Researcher: An arginine flanked by glutamates and leucines marks a helix on our target, the Chloroflexota 8-oxo-dGTP pyrophosphatase MutT, of the NUDIX family.

The target sequence is: MNSVGQKFIRHFTATGFVVNNNSLLLHWHSKVKAWLPPGGHIERNEDPTEALLREVLEETGLVVEILQSEHNLGFEYPKQIPPPFTILIEDINDNEIGEHQHIDMIYFCTPTRHKDVFTDLNPGWLWVKKEDLDKGLPLKNHKGDLDIPPEDVLILASHAFKAVNLIG

The starting nanobody is: EVQLVESGGGLVQAGGSLRLFCAASGFTLGNSLAAWLRQAPGKRREWVALINGETYKKYADSVKDRFTISRDNAKNTVSLQMNSLKPEDTAIYFCARLDPGTRWLWGQGTQVTVSS

Predicted structure:
């Protein structure tokens, strides 16, 4: 709702926290001016898991898998997809649409283990060590500027590392 | 029973063209997310192209404007048209398809060799 209780335009998005070797995958988003994980809009006729895995692949070049959910109920029909770890409502203002909101579905992921399919990252993506995130150490972008990832990213990263470690 | 099979690989001279096909058996590809990746000798597998739905297409910078991914739902295939081939394009090319919400299904790969 906007400041007078009117409903914003809302878009569904998916965001992937990709964890590997005790590190999180981030890039410097030049428009937002922040260290962010991969993600983007859920397209028409796409389910959230399709959108997530597509966005990670096209942005980062990685083939990833979503962490197994404790909510797998063993359906043969209808087909079950993994639920997100959480869903966030984010206020967005961009040049094309103006003020609107993203309903962002958060997934935790790891690189695929199939036949050593660990792809090369696209330029601009960085594996950031858990220790550096925990210490709040600034990350250096391509222009030499230092910045710390947003607090919501840091909170979700902590949960992503826990989730991967519990699975083993 | 469920599998992807790549075809259309071979030896080609630099500057030439090839068309790869990825055929699904035991299931319908439909409008699912599908991708091509490649692996050169001694290197890790690298993403090349993806198609989602009928018209959403994206390419790696190294192949943009030279390669075209396409879908033919009547033939249950995804294809990769490769033009202006370079020796650097020499690799095993793999087709991959995302099973809804779960796992990637991979083909066995097809060899493409571009001679200088």
């Amino acid at each position: 709702m906007n400041s007078v209780g009117q409903k914003f335009i809302r878009h569904f998005t998916a965001t992937g926290f990709v964890v590997n070797n005790n590190s999180l995958l981030l890039h410097w988003h030049s428009k937002v001016k922040a260290w962010l994980p991969p993600g983007g809009h859920i397209e028409r006729n796409e389910d959230p898991t399709e959108a997530l895995l597509r966005e990670v692949l096209e942005e980062t070049g990685l083939v990833v898998e979503i962490l197994q959910s404790e909510h797998n109920l063993g359906f043969e029909y209808p087909k079950q997809i993994p639920p997100p770890f959480t869903i966030l409502i984010e206020d967005i203002n961009d040049n094309e649409i103006g003020e609107h909101q993203h309903i962002d579905m958060i997934y935790f992921c790891t690189p695929t283990r199939h036949k050593d399919v660990f792809t090369d990252l696209n330029p601009g993506w960085l594996w950031v060590k858990k220790e550096d995130l925990d210490k709040g150490l600034p990350l250096k972008n391509h222009k030499g500027d230092l910045d710390i990832p947003p607090e919501d990213v840091l909170i979700l990263a902590s949960h992503a590392f826990k989730a991967v470690n519990l699975i083993g | 029973e469920v599998q992807l099979v790549e075809s259309g690989g071979g030896l080609v001279q630099a500057g030439g063209s090839l068309r790869l096909f990825c055929a699904a058996s035991g299931f319908t590809l439909g409008n699912s997310l599908a991708a091509w990746l490649r692996q050169a000798p001694g290197k890790r597998r690298e993403w090349v192209a993806l198609i989602n739905g009928e018209t959403y297409k994206k390419y790696a910078d190294s192949v943009k404007d030279r390669f075209t991914i396409s879908r033919d739902n009547a033939k249950n295939t995804v294809s990769l048209q490769m033009n202006s081939l370079k020796p650097e394009d020499t690799a095993i090319y793999f087709c991959a398809r995302l099973d809804p919400g779960t796992r990637w299904l991979w083909g066995q790969g097809t060899q493409v060799t571009v001679s200088s």

How do they meet?

Modeller: That arginine is R54, numbering sequentially along each chain rather than by antibody convention. Binder L33, L50, N52 and Y56 gather around it, while the framework rests against target L57, V63 and the loop around V117. All structures and binding effects here are computed predictions, not laboratory measurements.

Researcher: What does G to I at position 101, in CDR3, do?

Modeller: Predicted affinity decreases sharply. Binder G101 has no lasting target contact and the variant cannot be placed reliably, so contacts do not explain the loss.

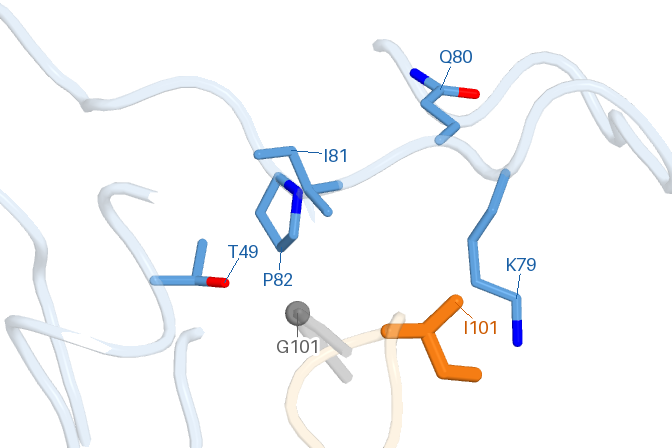
G to I at position 101, overlaid on the earlier pose, with old in gray, new in orange and target T49, K79 and P82 in blue. Throughout, dashed lines are the polar contacts of just the one model drawn; the discussion ignores those that don't recur across predictions.

Researcher: And P to G at position 100 with G to T at position 101?

Modeller: The modelled interface improves greatly, making this the best design so far. Binder P100 only grazes target K79 and I81, whereas G100 makes a backbone hydrogen bond to K79. T101 stays free, but binder L33 and T102 gain packing against target L53. Replacing rigid proline may let the loop settle, though neither mutation is tested alone.

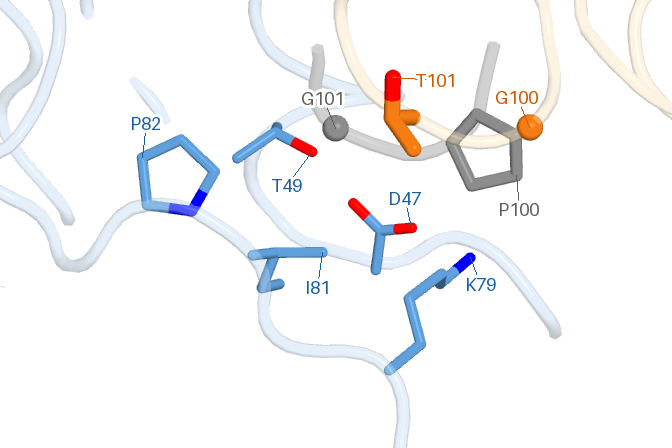
P to G at position 100 and G to T at position 101, near target K79 and I81.

Researcher: What about L to I at position 33, L to K at position 50 and K to R at position 58?

Modeller: The variant comes out far behind in the prediction, with no dependable pose. The binder's leucines cover target L53, R54 and L57, and a lysine there may be repelled by R54.

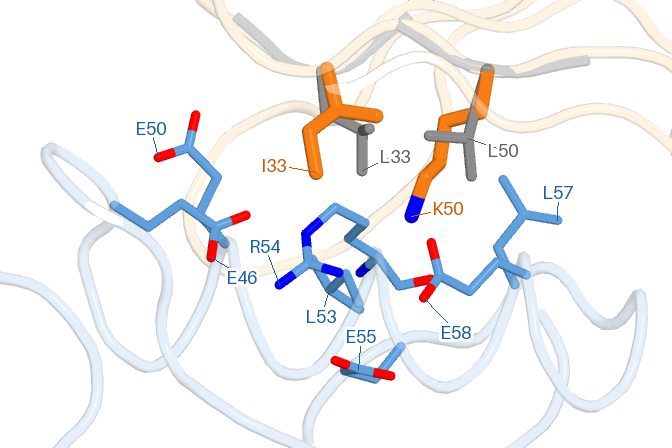
L to K at position 50 and L to I at position 33, overlaid on the earlier pose by target L53, R54 and L57.

Researcher: L to E at position 33, G to A at position 100 and T to N at position 102?

Modeller: Together they are predicted to be strongly deleterious, and the placement becomes uncertain. Binder L33 and T102 both lie against target L53, which probably suits more polar replacements poorly. Alanine may also constrain the backbone that reaches target K79.

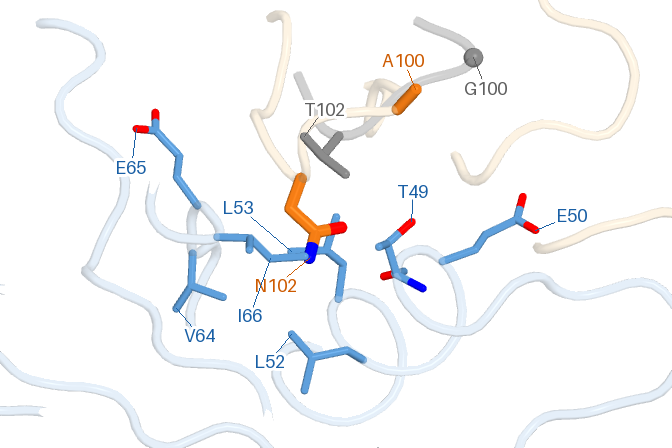
T to N at position 102 and G to A at position 100, overlaid on the earlier pose with target T49, L53 and I66.

Researcher: How about L to D at position 33 with L to I at position 98?

Modeller: Predicted affinity decreases steeply, and no trustworthy pose emerges. Both original leucines touch target L53, and a short, charged aspartate seems a poor substitute for that nonpolar cover.

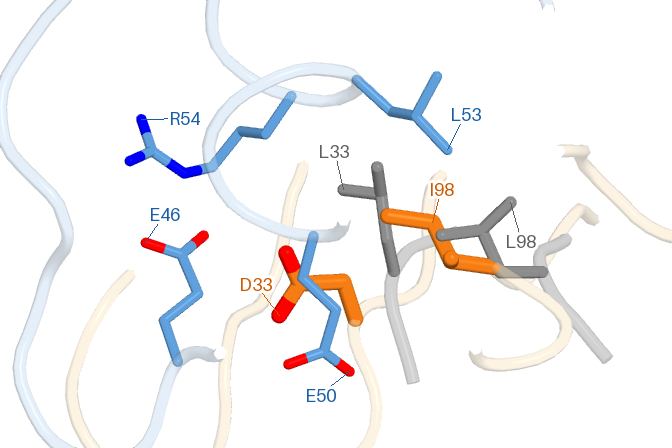
L to D at position 33 and L to I at position 98, near target E50, L53 and R54.

Researcher: And K to S at position 58, in CDR2?

Modeller: It is predicted to be beneficial and is carried forward. The lysine merely rests against target E58, without a salt bridge. Serine keeps the contact and adds a hydrogen bond, which plausibly outweighs binder N52 losing its packing against target E50 and R54.

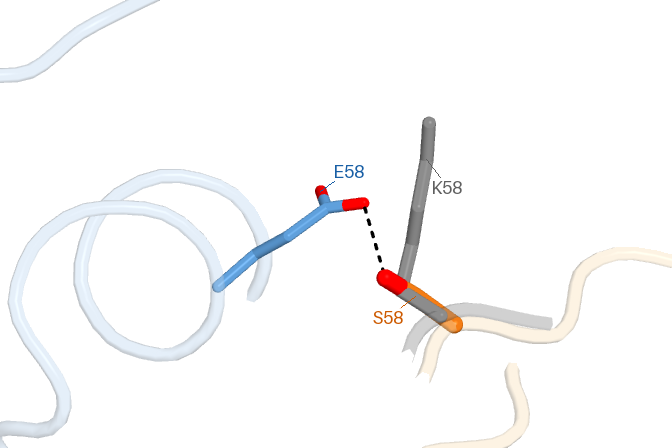
K to S at position 58, beside target E58.

Researcher: What of N to F at position 31 with L to Y at position 33, in CDR1?

Modeller: The pair scores below the best design so far. Position 31 engages nothing consistently either way. Y33 hydrogen-bonds to target E46 and R54 but leaves L53, and binder L50 loses its contact with R54.

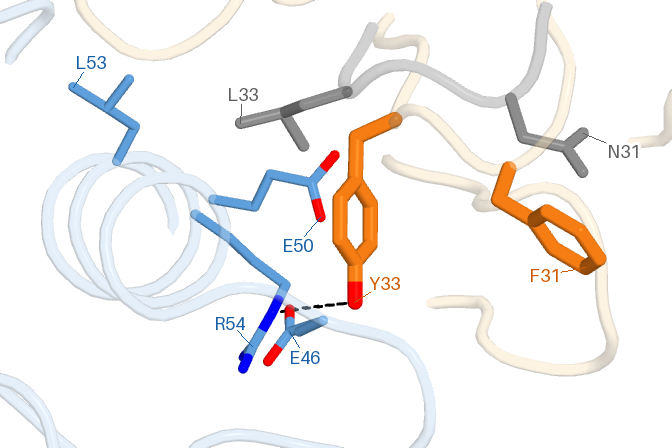
L to Y at position 33 and N to F at position 31, with target E46, L53 and R54.

Researcher: N to Q at position 52, Y to K at position 56 and T to S at position 102?

Modeller: The combination is predicted to be neutral and is not kept. Q52 hydrogen-bonds to target E50, and K56 forms a salt bridge with target E58 but sits near positive R54. S102 hydrogen-bonds to target T49 while giving up L53 and I66. Gains and losses seem to cancel.

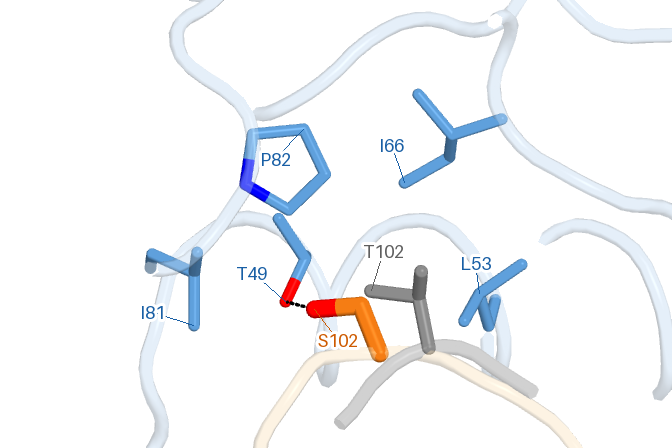
T to S at position 102, among target T49, L53, I66 and P82.

Researcher: What about L to S at position 50 with Y to I at position 56?

Modeller: The modelled interface deteriorates. Leucine spans target R54, L57 and E58, while serine just brushes L57. Isoleucine retains packing against target E43 and R54 but lacks tyrosine's hydrogen bonds. Reduced coverage of the helix is a likely cause.

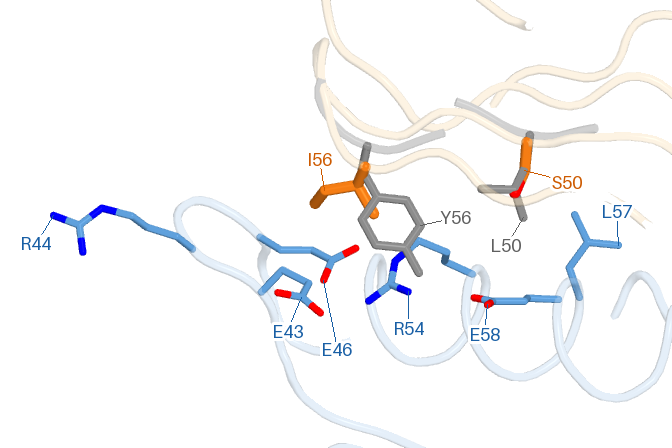
Y to I at position 56 and L to S at position 50, facing target E43, R54, L57 and E58.

Researcher: S to L at position 58 with T to V at position 102?

Modeller: This scores far below the best design so far and has no reliable pose. Both mutations remove a hydroxyl, including the one bonded to target E58, but their effects cannot be separated.

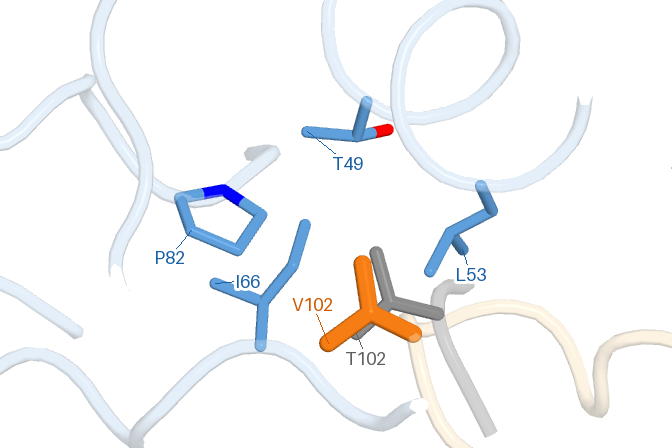
T to V at position 102, near target T49, L53, I66 and P82.

Researcher: And N to R at position 52 with T to S at position 102?

Modeller: Predicted affinity is essentially unchanged, so neither is retained. R52 gains a salt bridge with target E46, perhaps offset by approaching positive R54. S102 again trades packing for a hydrogen bond to target T49.

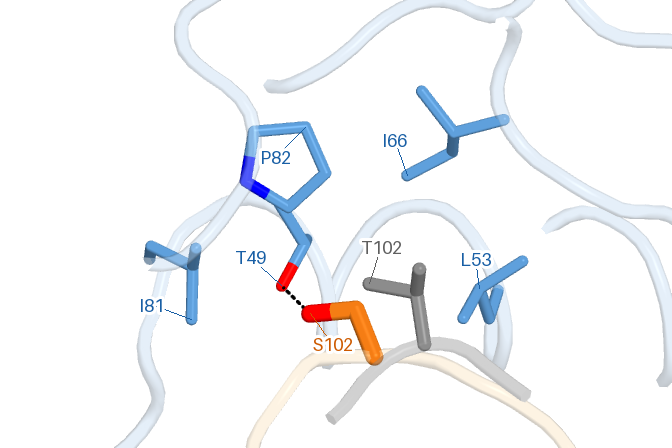
T to S at position 102, beside target T49 and P82.

Researcher: N to K at position 31, L to W at position 50 and T to L at position 102?

Modeller: The variant comes out behind in the prediction. The pose shifts, possibly to accommodate the added bulk. W50 reaches target L53, but binder L33 loses both L53 and R54. L102 keeps only target P82, and K31 finds no steady partner.

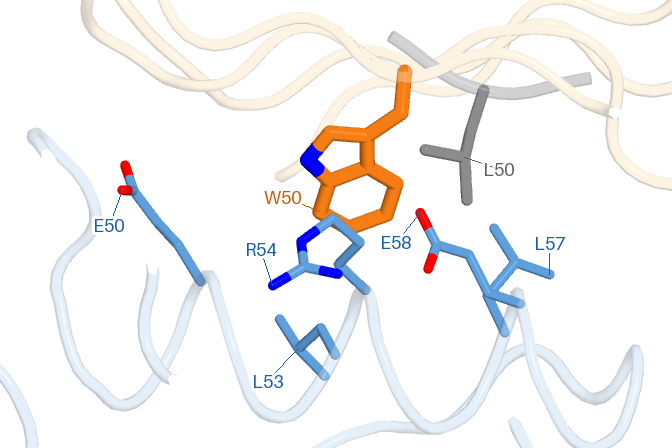
L to W at position 50, against target L53, R54 and L57.

Researcher: What about L to Y at position 33, A to K at position 35 and L to I at position 50?

Modeller: The modelled interface deteriorates severely, leaving no credible placement. Binder A35 lies just within reach of target L57, so a long, charged lysine may fit badly, although the tyrosine could also be responsible.

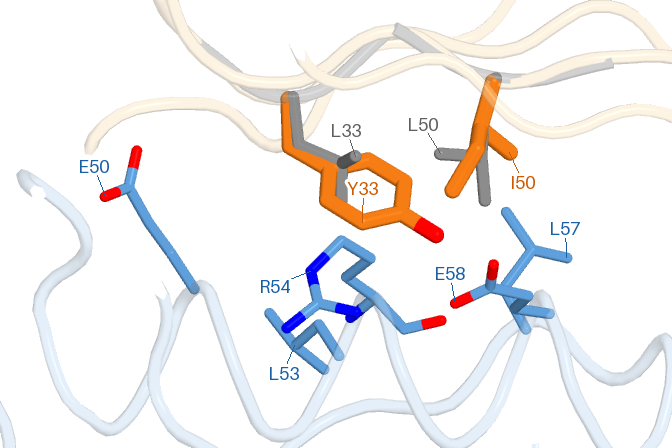
L to Y at position 33 and L to I at position 50, overlaid on the earlier pose by target L53, R54 and L57.

Researcher: And L to Y at position 33 alone?

Modeller: It is predicted to be strongly deleterious. Tyrosine again bonds to target E46 and R54 and abandons L53. Binder L50 loses target R54, and binder N52 loses its bond to E46. The new hydrogen bonds apparently cannot repay that disruption.

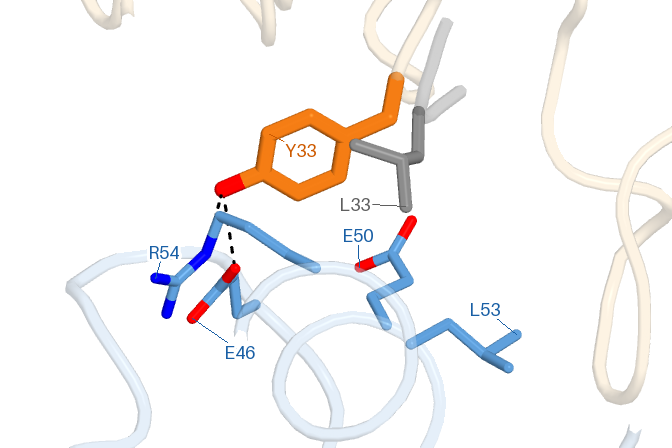
L to Y at position 33, among target E46, E50, L53 and R54.

Researcher: E to P at position 54 of the binder?

Modeller: It comes out level in the prediction and is not adopted. The glutamate has no stable contact in this design, and proline only skims target N45.

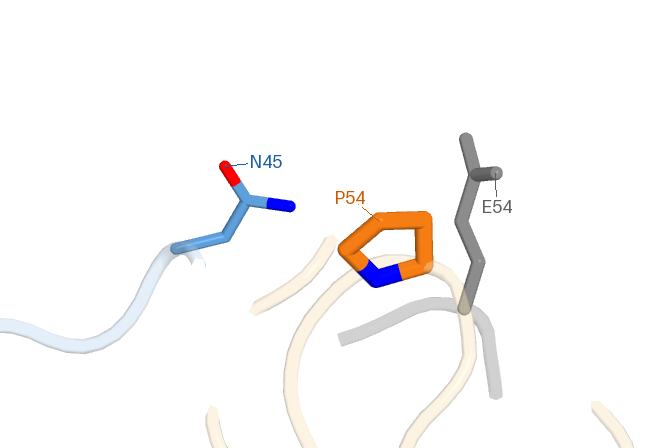
E to P at position 54, near target N45.

Researcher: What about L to I at position 50, N to S at position 52 and Y to F at position 56?

Modeller: Predicted affinity increases, and all three are kept. I50 preserves leucine's contacts, and S52 both hydrogen-bonds to and packs against target E46. F56 stays on target E43 and R54 without tyrosine's hydrogen bonds. Binder L33 and W47 gain hydrogen bonds to target E50 and L57, respectively, and binder R44 forms a salt bridge with target D120 as binder R45 loses contacts nearby. No single mutation can take the credit.

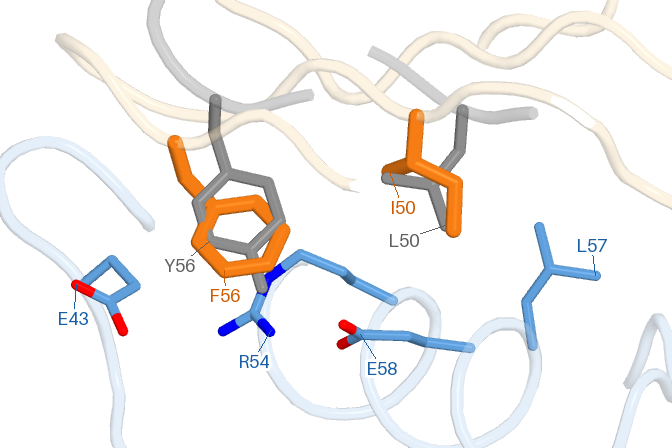
Y to F at position 56 and L to I at position 50, facing target E43, R54, L57 and E58.

Researcher: Which design is best overall?

Modeller: That variant, carrying I50, S52, F56, S58, G100 and T101. It scores far above the start, with a confidently predicted interface.

Its sequence is: EVQLVESGGGLVQAGGSLRLFCAASGFTLGNSLAAWLRQAPGKRREWVAIISGETFKSYADSVKDRFTISRDNAKNTVSLQMNSLKPEDTAIYFCARLDGTTRWLWGQGTQVTVSS

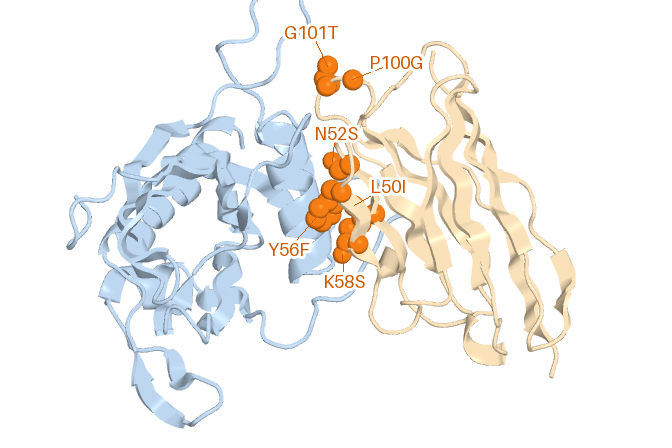
The final complex, with the target pale blue, the binder pale orange and the mutated side chains as orange spheres.

Researcher: What does this target want from a binder?

Modeller: The predictions favor medium-sized aliphatic side chains over target L53, R54 and L57: leucine at binder positions 33 and 98, and leucine or isoleucine at 50. Around them, they favor an aromatic ring at 56 against target R54, and small hydrogen-bond donors at 52 and 58 for target E46 and E58. In CDR3, glycine at 100 reaches target K79 and threonine at 102 fits among T49, I66 and P82. Binder W47, W104, W106, R44 and R45 extend the interface but are never varied.

The clearest thing to avoid is tyrosine at binder position 33. On weaker evidence from combined mutations, the predictions also disfavor charge at 33, 35 or 50, and a tiny or bulky side chain at 50. Variants adding positive charge at 52 or 56 bring no predicted gain, perhaps because the target's glutamates lie so close to its R54.